# Substitutions at the interface of an antibody Fv with a BrnT family toxin

Target, a BrnT family toxin from Fuerstiella: MSWDSIIWDFEAGGNVDKVHEHGLTQDDVENALIDPVSHGISRSSGRDIIWGFALDGRLIAVPYDEIDEFTVKPVTAWYDED

Starting Fv: VH: QVQLQESGPGLVKPSETLSLTCTVSGGSISSSRYDWGWIRQPPGKGLEWIGSIDNSGNTNYNPSLKSRVTISVDTSKNQFSLKMNSMTAADTAVYYCARGKRPTSSPDFLNLTLPFEYWGQGTLVTVSS VL: QSALTQPPSVSGAPGQRVAISCTGSSANIKVQLGFHWYQQLPRTAPKLLIYGSKRRASGVPDRFSGSQSGTSASLVITGLQPEDEADYFCQSLDSSLRATVFGTGTKVTVL

The site centered on a target strand running from V37 to S42, together with nearby D35, R43, W51 and F53. In the starting design, CDR-H3 paired with the backbone of H39, I41 and R43 and rested against W51, while the VL loops reached S2, W3, D35, V37 and E66. Binder residues carry a VH or VL prefix, and unprefixed residues belong to the target. Numbering is sequential along each chain and follows no antibody scheme.

All structures and outcomes were computed, and none was measured. Each design was made from, and compared with, the best one so far, called the incumbent.

## CDR-L3 and CDR-H3 along the target strand

Variant VL L93F was predicted to be a poorer binder than the starting design and was not kept. The leucine had packed against H39. With phenylalanine, the complex could not be placed reliably, so no contacts were available to explain the loss.

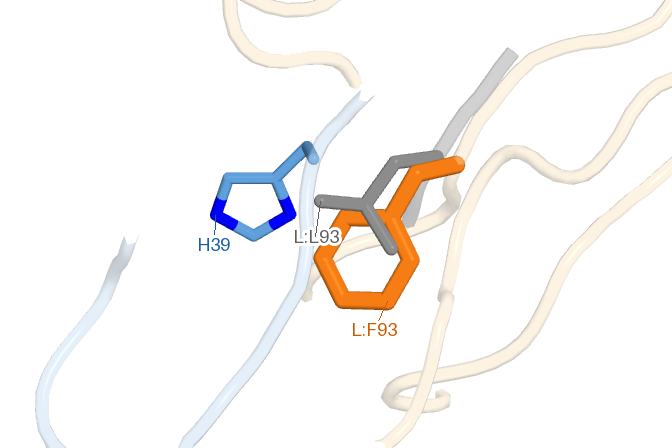
VL L93F beside target H39, with the old side chain in gray, the new one in orange and the target's residues in blue. Only one of the repeated predictions is pictured each time, with dashes for its possible hydrogen bonds; the discussion ignores those that don't recur across predictions.

The model estimated that VH N111F boosted binding, and this design became the incumbent. The asparagine had only grazed S38, H39, G40 and W51, whereas phenylalanine packed against G40 and W51. Glycine leaves the face of a strand uncovered, and the ring plausibly filled that space beside the tryptophan.

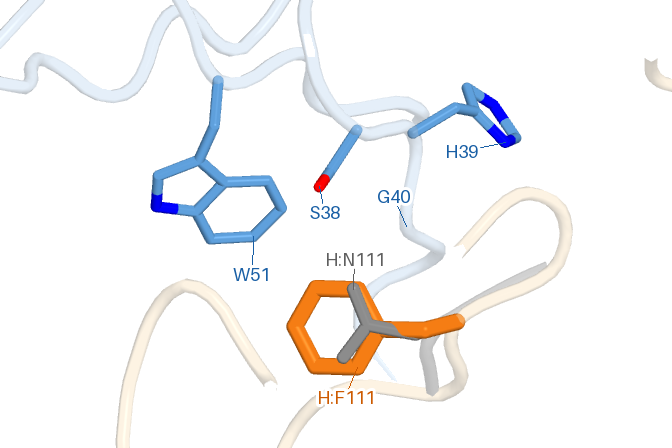
VH N111F with target S38, H39, G40 and W51.

VH T113Y/VL L93F likely favored complex formation, according to the prediction, and both substitutions were carried forward. The threonine's hydrogen bond to the H39 backbone and the leucine's packing on H39 disappeared, and neither new ring held a steady contact. Elsewhere, VH F111 reached H39 and VH D54 formed a salt bridge with R43, while VH L112 loosened from I41. These contacts did not clearly explain the gain, but VL L93F, unfavorable alone earlier, was acceptable in this setting.

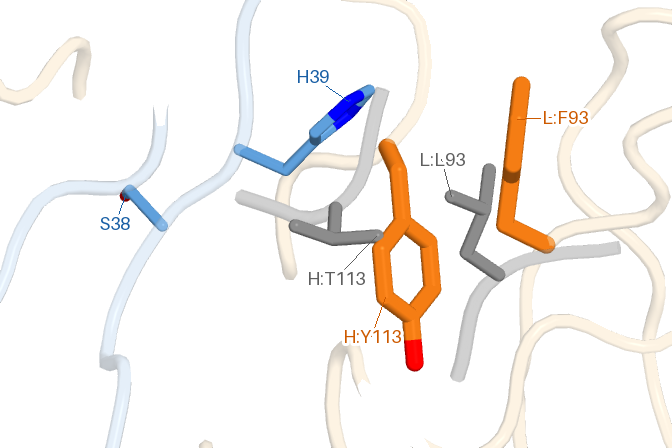
VH T113Y/VL L93F with target S38 and H39.

The modelled interaction of the VH L114I variant lost much strength against the incumbent, and leucine was retained. Both side chains merely brushed S38, and VH R33 and VH S105 even gained contacts with D82, so the interface gave no explanation. This position may matter more for the shape of CDR-H3 than for touching the target.

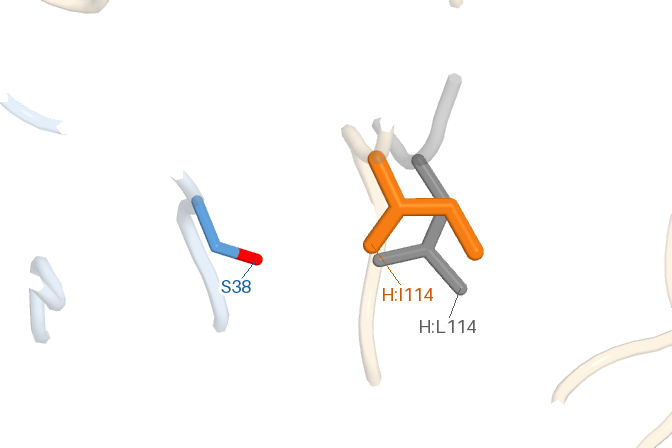
VH L114I near target S38.

The VH L112F variant was predicted to associate about as readily as the incumbent and was not adopted. Phenylalanine packed against I41, which leucine had scarcely reached. Among other changes, VH R33 gained a salt bridge with D82 and VH D54 lost its bridge with R43. The added hydrophobic contact brought no net benefit.

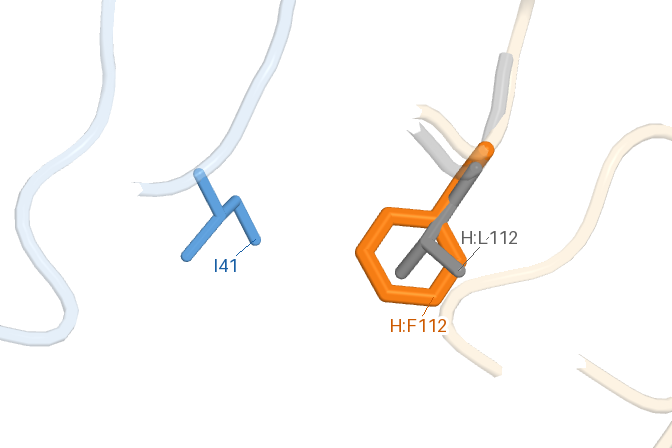
VH L112F beside target I41.

## Loops near target D35, R43 and the acidic C terminus

With VL K54R/R98Y, the Fv was expected to bind less tightly, and the incumbent stood. VL R54 preserved the salt bridge with D35 but lacked the lysine's packing there. VL Y98 lay against I41, which the arginine had only skimmed. Either the lost packing or the removal of a positive charge facing an acidic target could have been responsible.

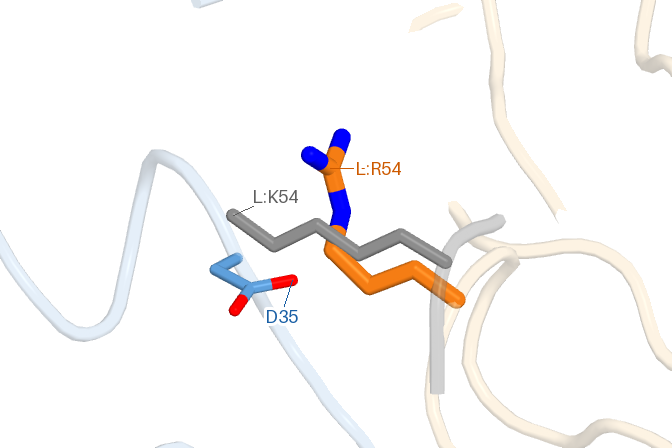
VL K54R beside target D35.

Variant VH R33A/P103D behaved in the model as a compromised binder and was discarded. Alanine gave up the arginine's packing and salt bridge with E81. Where proline had packed on S38 and W51, aspartate made hydrogen bonds to both and lay against W51 and L59, while VH F111 lost H39 and G40. A carboxylate in such nonpolar surroundings may have been costly, although its effect was not isolated.

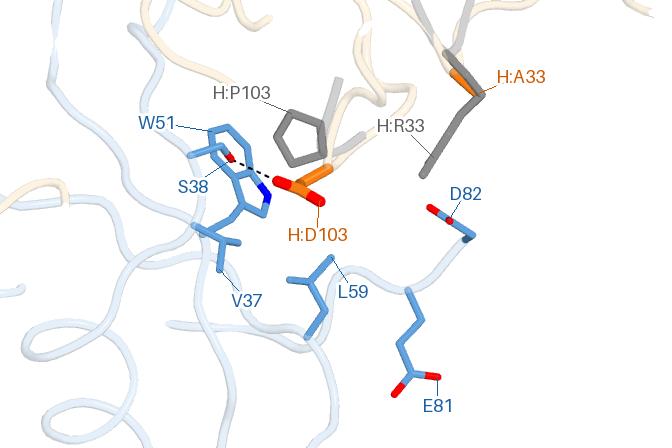
VH R33A/P103D with target S38, W51, L59, E81 and D82.

The model estimated that VH P107I diminished binding, so proline stayed. Both residues made the same backbone hydrogen bond to R43, and VH L112 gained packing on I41, leaving the decline unexplained by contacts. Proline's restricted backbone may have helped to preorganize the loop.

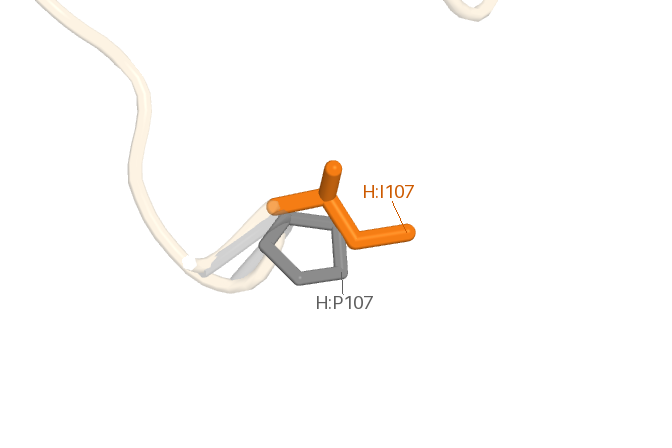
Close-up of VH P107I.

VL R55Y was computed to disfavor complex formation and was set aside. Tyrosine maintained the packing on V37 and F53, but lost both the salt bridge with D35 and the hydrogen bond to its backbone. Arginine probably suited this mixed patch because it combines a nonpolar stem with a charged tip.

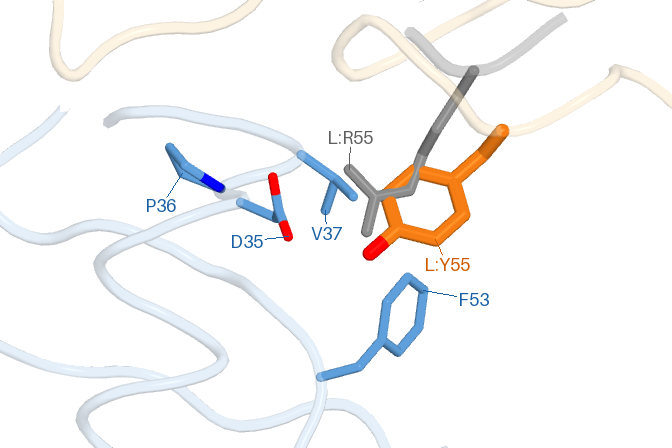
VL R55Y with target D35, P36, V37 and F53.

## CDR-H3 around target H39, I41 and W51

The predicted interaction of the VH F109L/L114K variant was far weaker than the incumbent's, and neither substitution was kept. Phenylalanine had spanned S42, I49 and W51, whereas leucine packed only on W51 and made a backbone hydrogen bond to R43. VH K114, like the leucine before it, hardly met S38. Reduced packing was a plausible cause, but the earlier sensitivity of VH position 114 made the lysine suspect too.

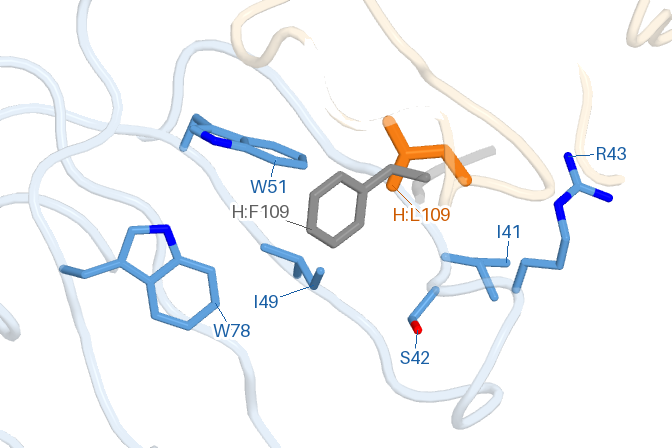
VH F109L with target S42, R43, I49 and W51.

The VH F111I variant was predicted to associate less readily than the incumbent, which remained in place. Isoleucine kept the contact with W51 but not those with H39 and G40, and the salt bridge from VH D54 to R43 was also lost. In this background, a branched side chain seemed to cover the strand less well than a flat ring.

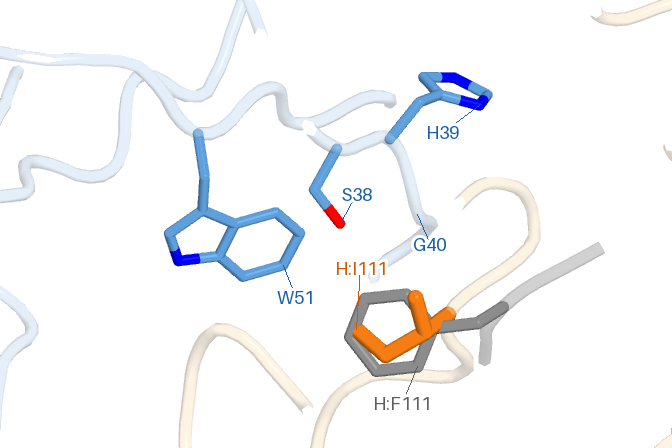
VH F111I with target S38, H39, G40 and W51.

With VH L110P/VL R98I, the Fv was expected to bind much less tightly, and the design was dropped. VH L110 had shared a backbone hydrogen bond with I41, a residue that VL R98 touched only lightly. The variant gave no dependable structure of the complex. Proline lacks an amide hydrogen and may have broken the strand pairing, though a contribution from VL R98I could not be excluded.

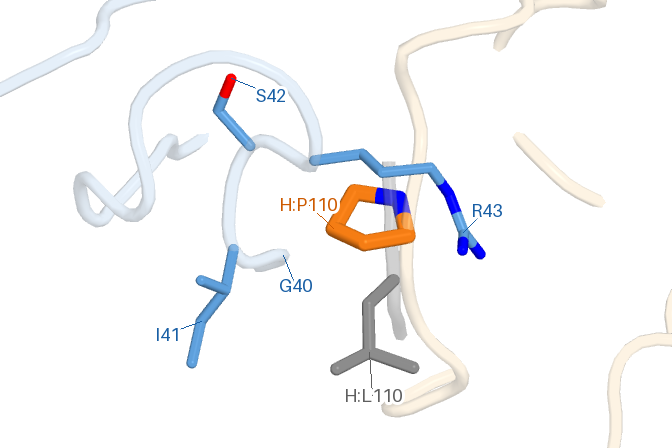
VH L110P with target G40, I41, S42 and R43.

Variant VH F111Y behaved in the model as a severely compromised binder and was rejected. Like isoleucine, tyrosine retained W51 and lost H39 and G40, and new backbone hydrogen bonds from VH L112 and VH Y113 did not compensate. The added hydroxyl may have been too bulky or too polar for the space that phenylalanine occupied.

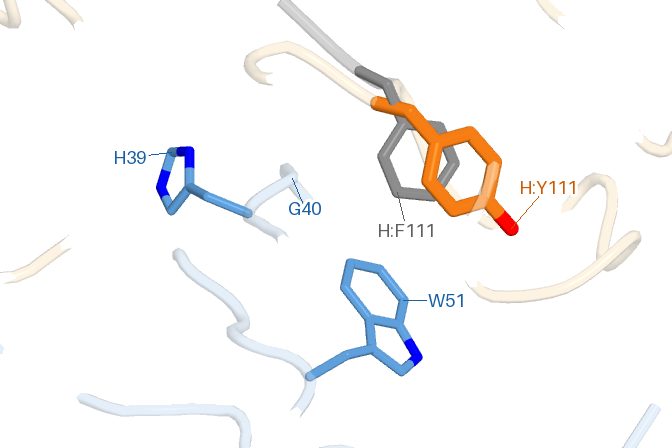
VH F111Y with target H39, G40 and W51.

The model estimated that VH L110E/VL I29T improved binding, making this design the incumbent. Glutamate preserved the backbone pairing with I41 and added a salt bridge with R43, while VL position 29 had no stable target contact before or after. VH F111 gained S38 and VH L112 engaged H39 and I41, although VL K30 lost E66 and VL Q32 lost W3 and E69. The new charge pair offered a reasonable explanation, but neither substitution was tested alone.

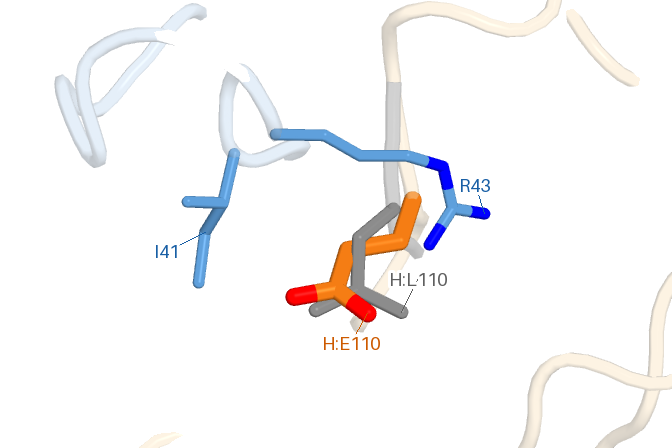
VH L110E with target I41 and R43.

VH Y113S was computed to disfavor complex formation strongly, so tyrosine was retained. In the incumbent, the tyrosine now packed along V37, S38 and H39 and paired with the H39 backbone. Serine barely reached H39, and VL H36 also lost its contacts with V37. The large ring appeared to support the seating of both chains on the strand.

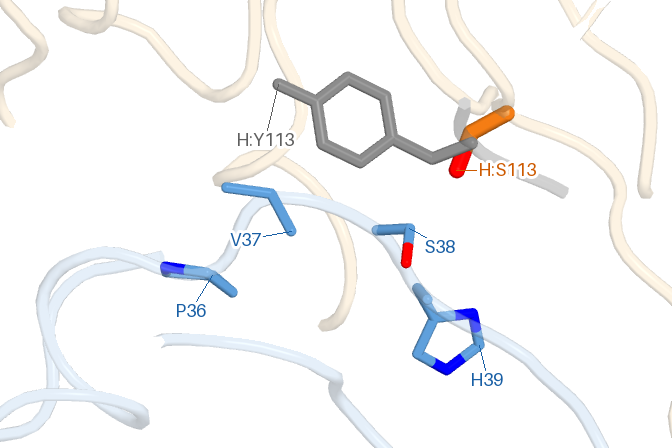
VH Y113S with target P36, V37, S38 and H39.

## The VL rim and the adjoining VH loops

The modelled interaction of the VL S95R variant gained strength over the incumbent, which it replaced. Serine had made no lasting contact. Arginine formed a salt bridge with E66, packed against W3 and donated hydrogen bonds to the backbones of S2 and E69. Its length and charge apparently let it engage an acidic patch beyond the reach of serine.

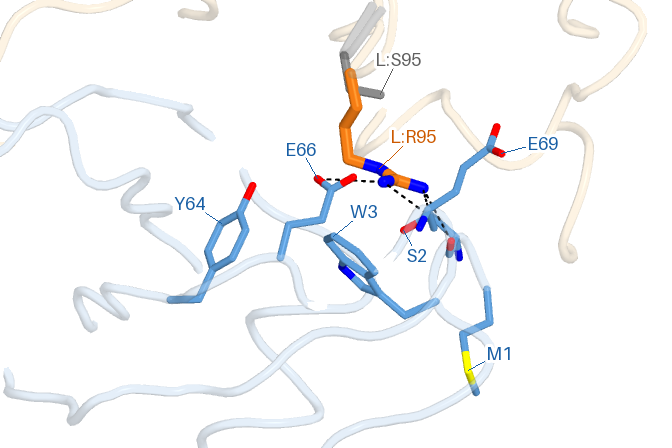
VL S95R with target S2, W3, E66 and E69.

The VH R33S/F111I variant was predicted to associate about as readily as the incumbent and was not carried forward. Serine lost the arginine's hydrogen bond to the D82 backbone, and isoleucine kept W51 while releasing S38, H39 and G40. New hydrogen bonds from VH D108 to S42 and S44 may have offset these losses. Because VH F111I had been unfavorable earlier, its cost seemed to depend on the surrounding sequence.

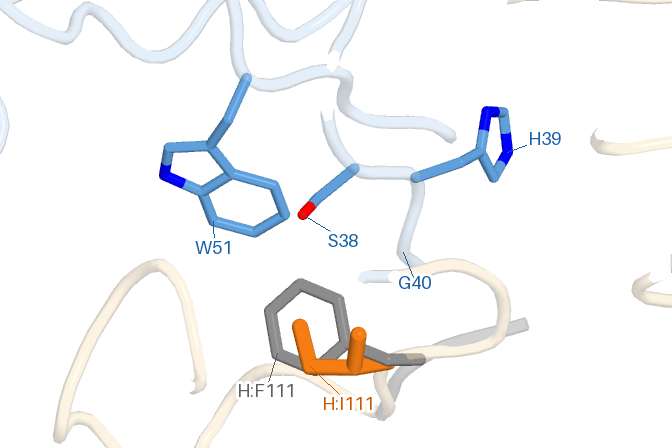
VH F111I shown against target S38, H39, G40 and W51.

With VH L112I/VL G34K, the Fv was expected to bind far less tightly, and the incumbent was kept. Isoleucine still packed on I41 but lost the backbone pairing with H39, and lysine pressed against P36, which glycine had hardly touched. The Fv shifted on the target, and VH Y113 lost V37 and S38. Either β-branching in the paired strand or added bulk beside P36 could have caused the displacement.

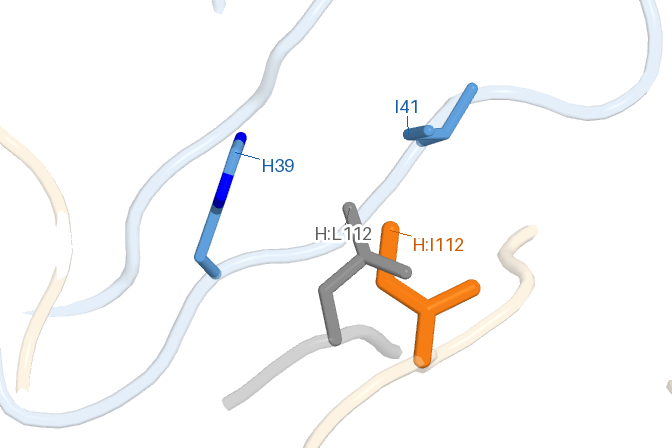
VH L112I with target H39 and I41.

## The interface as a whole

The best design carried VH L110E/N111F/T113Y and VL I29T/L93F/S95R. It was predicted to bind far better than the starting Fv, and its interface was modelled with confidence.

Final Fv: VH: QVQLQESGPGLVKPSETLSLTCTVSGGSISSSRYDWGWIRQPPGKGLEWIGSIDNSGNTNYNPSLKSRVTISVDTSKNQFSLKMNSMTAADTAVYYCARGKRPTSSPDFEFLYLPFEYWGQGTLVTVSS VL: QSALTQPPSVSGAPGQRVAISCTGSSANTKVQLGFHWYQQLPRTAPKLLIYGSKRRASGVPDRFSGSQSGTSASLVITGLQPEDEADYFCQSFDRSLRATVFGTGTKVTVL

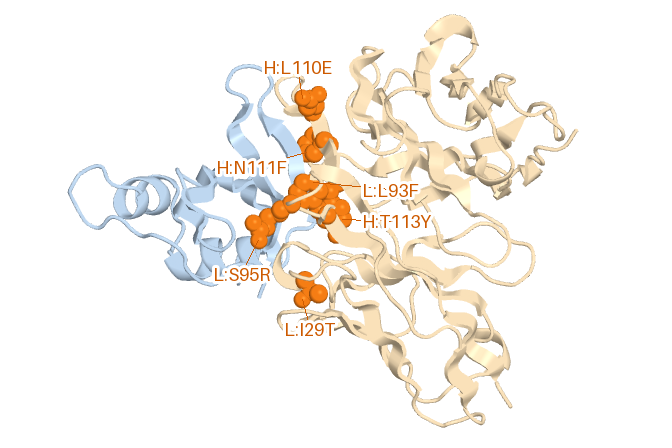
The whole final complex, with the target in pale blue, the binder in pale orange and the side chains that differ from the start as orange spheres.

The predictions favored a CDR-H3 that paired its backbone with H39, I41 and R43 and covered the adjacent surface with aromatic rings. VH F109 lay on I49 and W51, VH F111 over G40 and W51, and VH Y113 along V37 to H39. Around this core they favored complementary charges, with arginine at VL position 95 for E66 and, as part of a double substitution, glutamate at VH position 110 for R43. Arginine was also preferred to tyrosine at VL position 55, although in the final complex it retained only its packing on F53.

The predictions argued against tyrosine at VH position 111 and serine at VH position 113, and isoleucine at VH position 111 was at best neutral. They also favored leaving VH P107 and VH L114 alone, even though contacts did not reveal why. Proline at VH position 110, aspartate at VH position 103, leucine at VH position 109, isoleucine at VH position 112 and lysine at VL position 34 all warranted caution, but each was tested only alongside another substitution.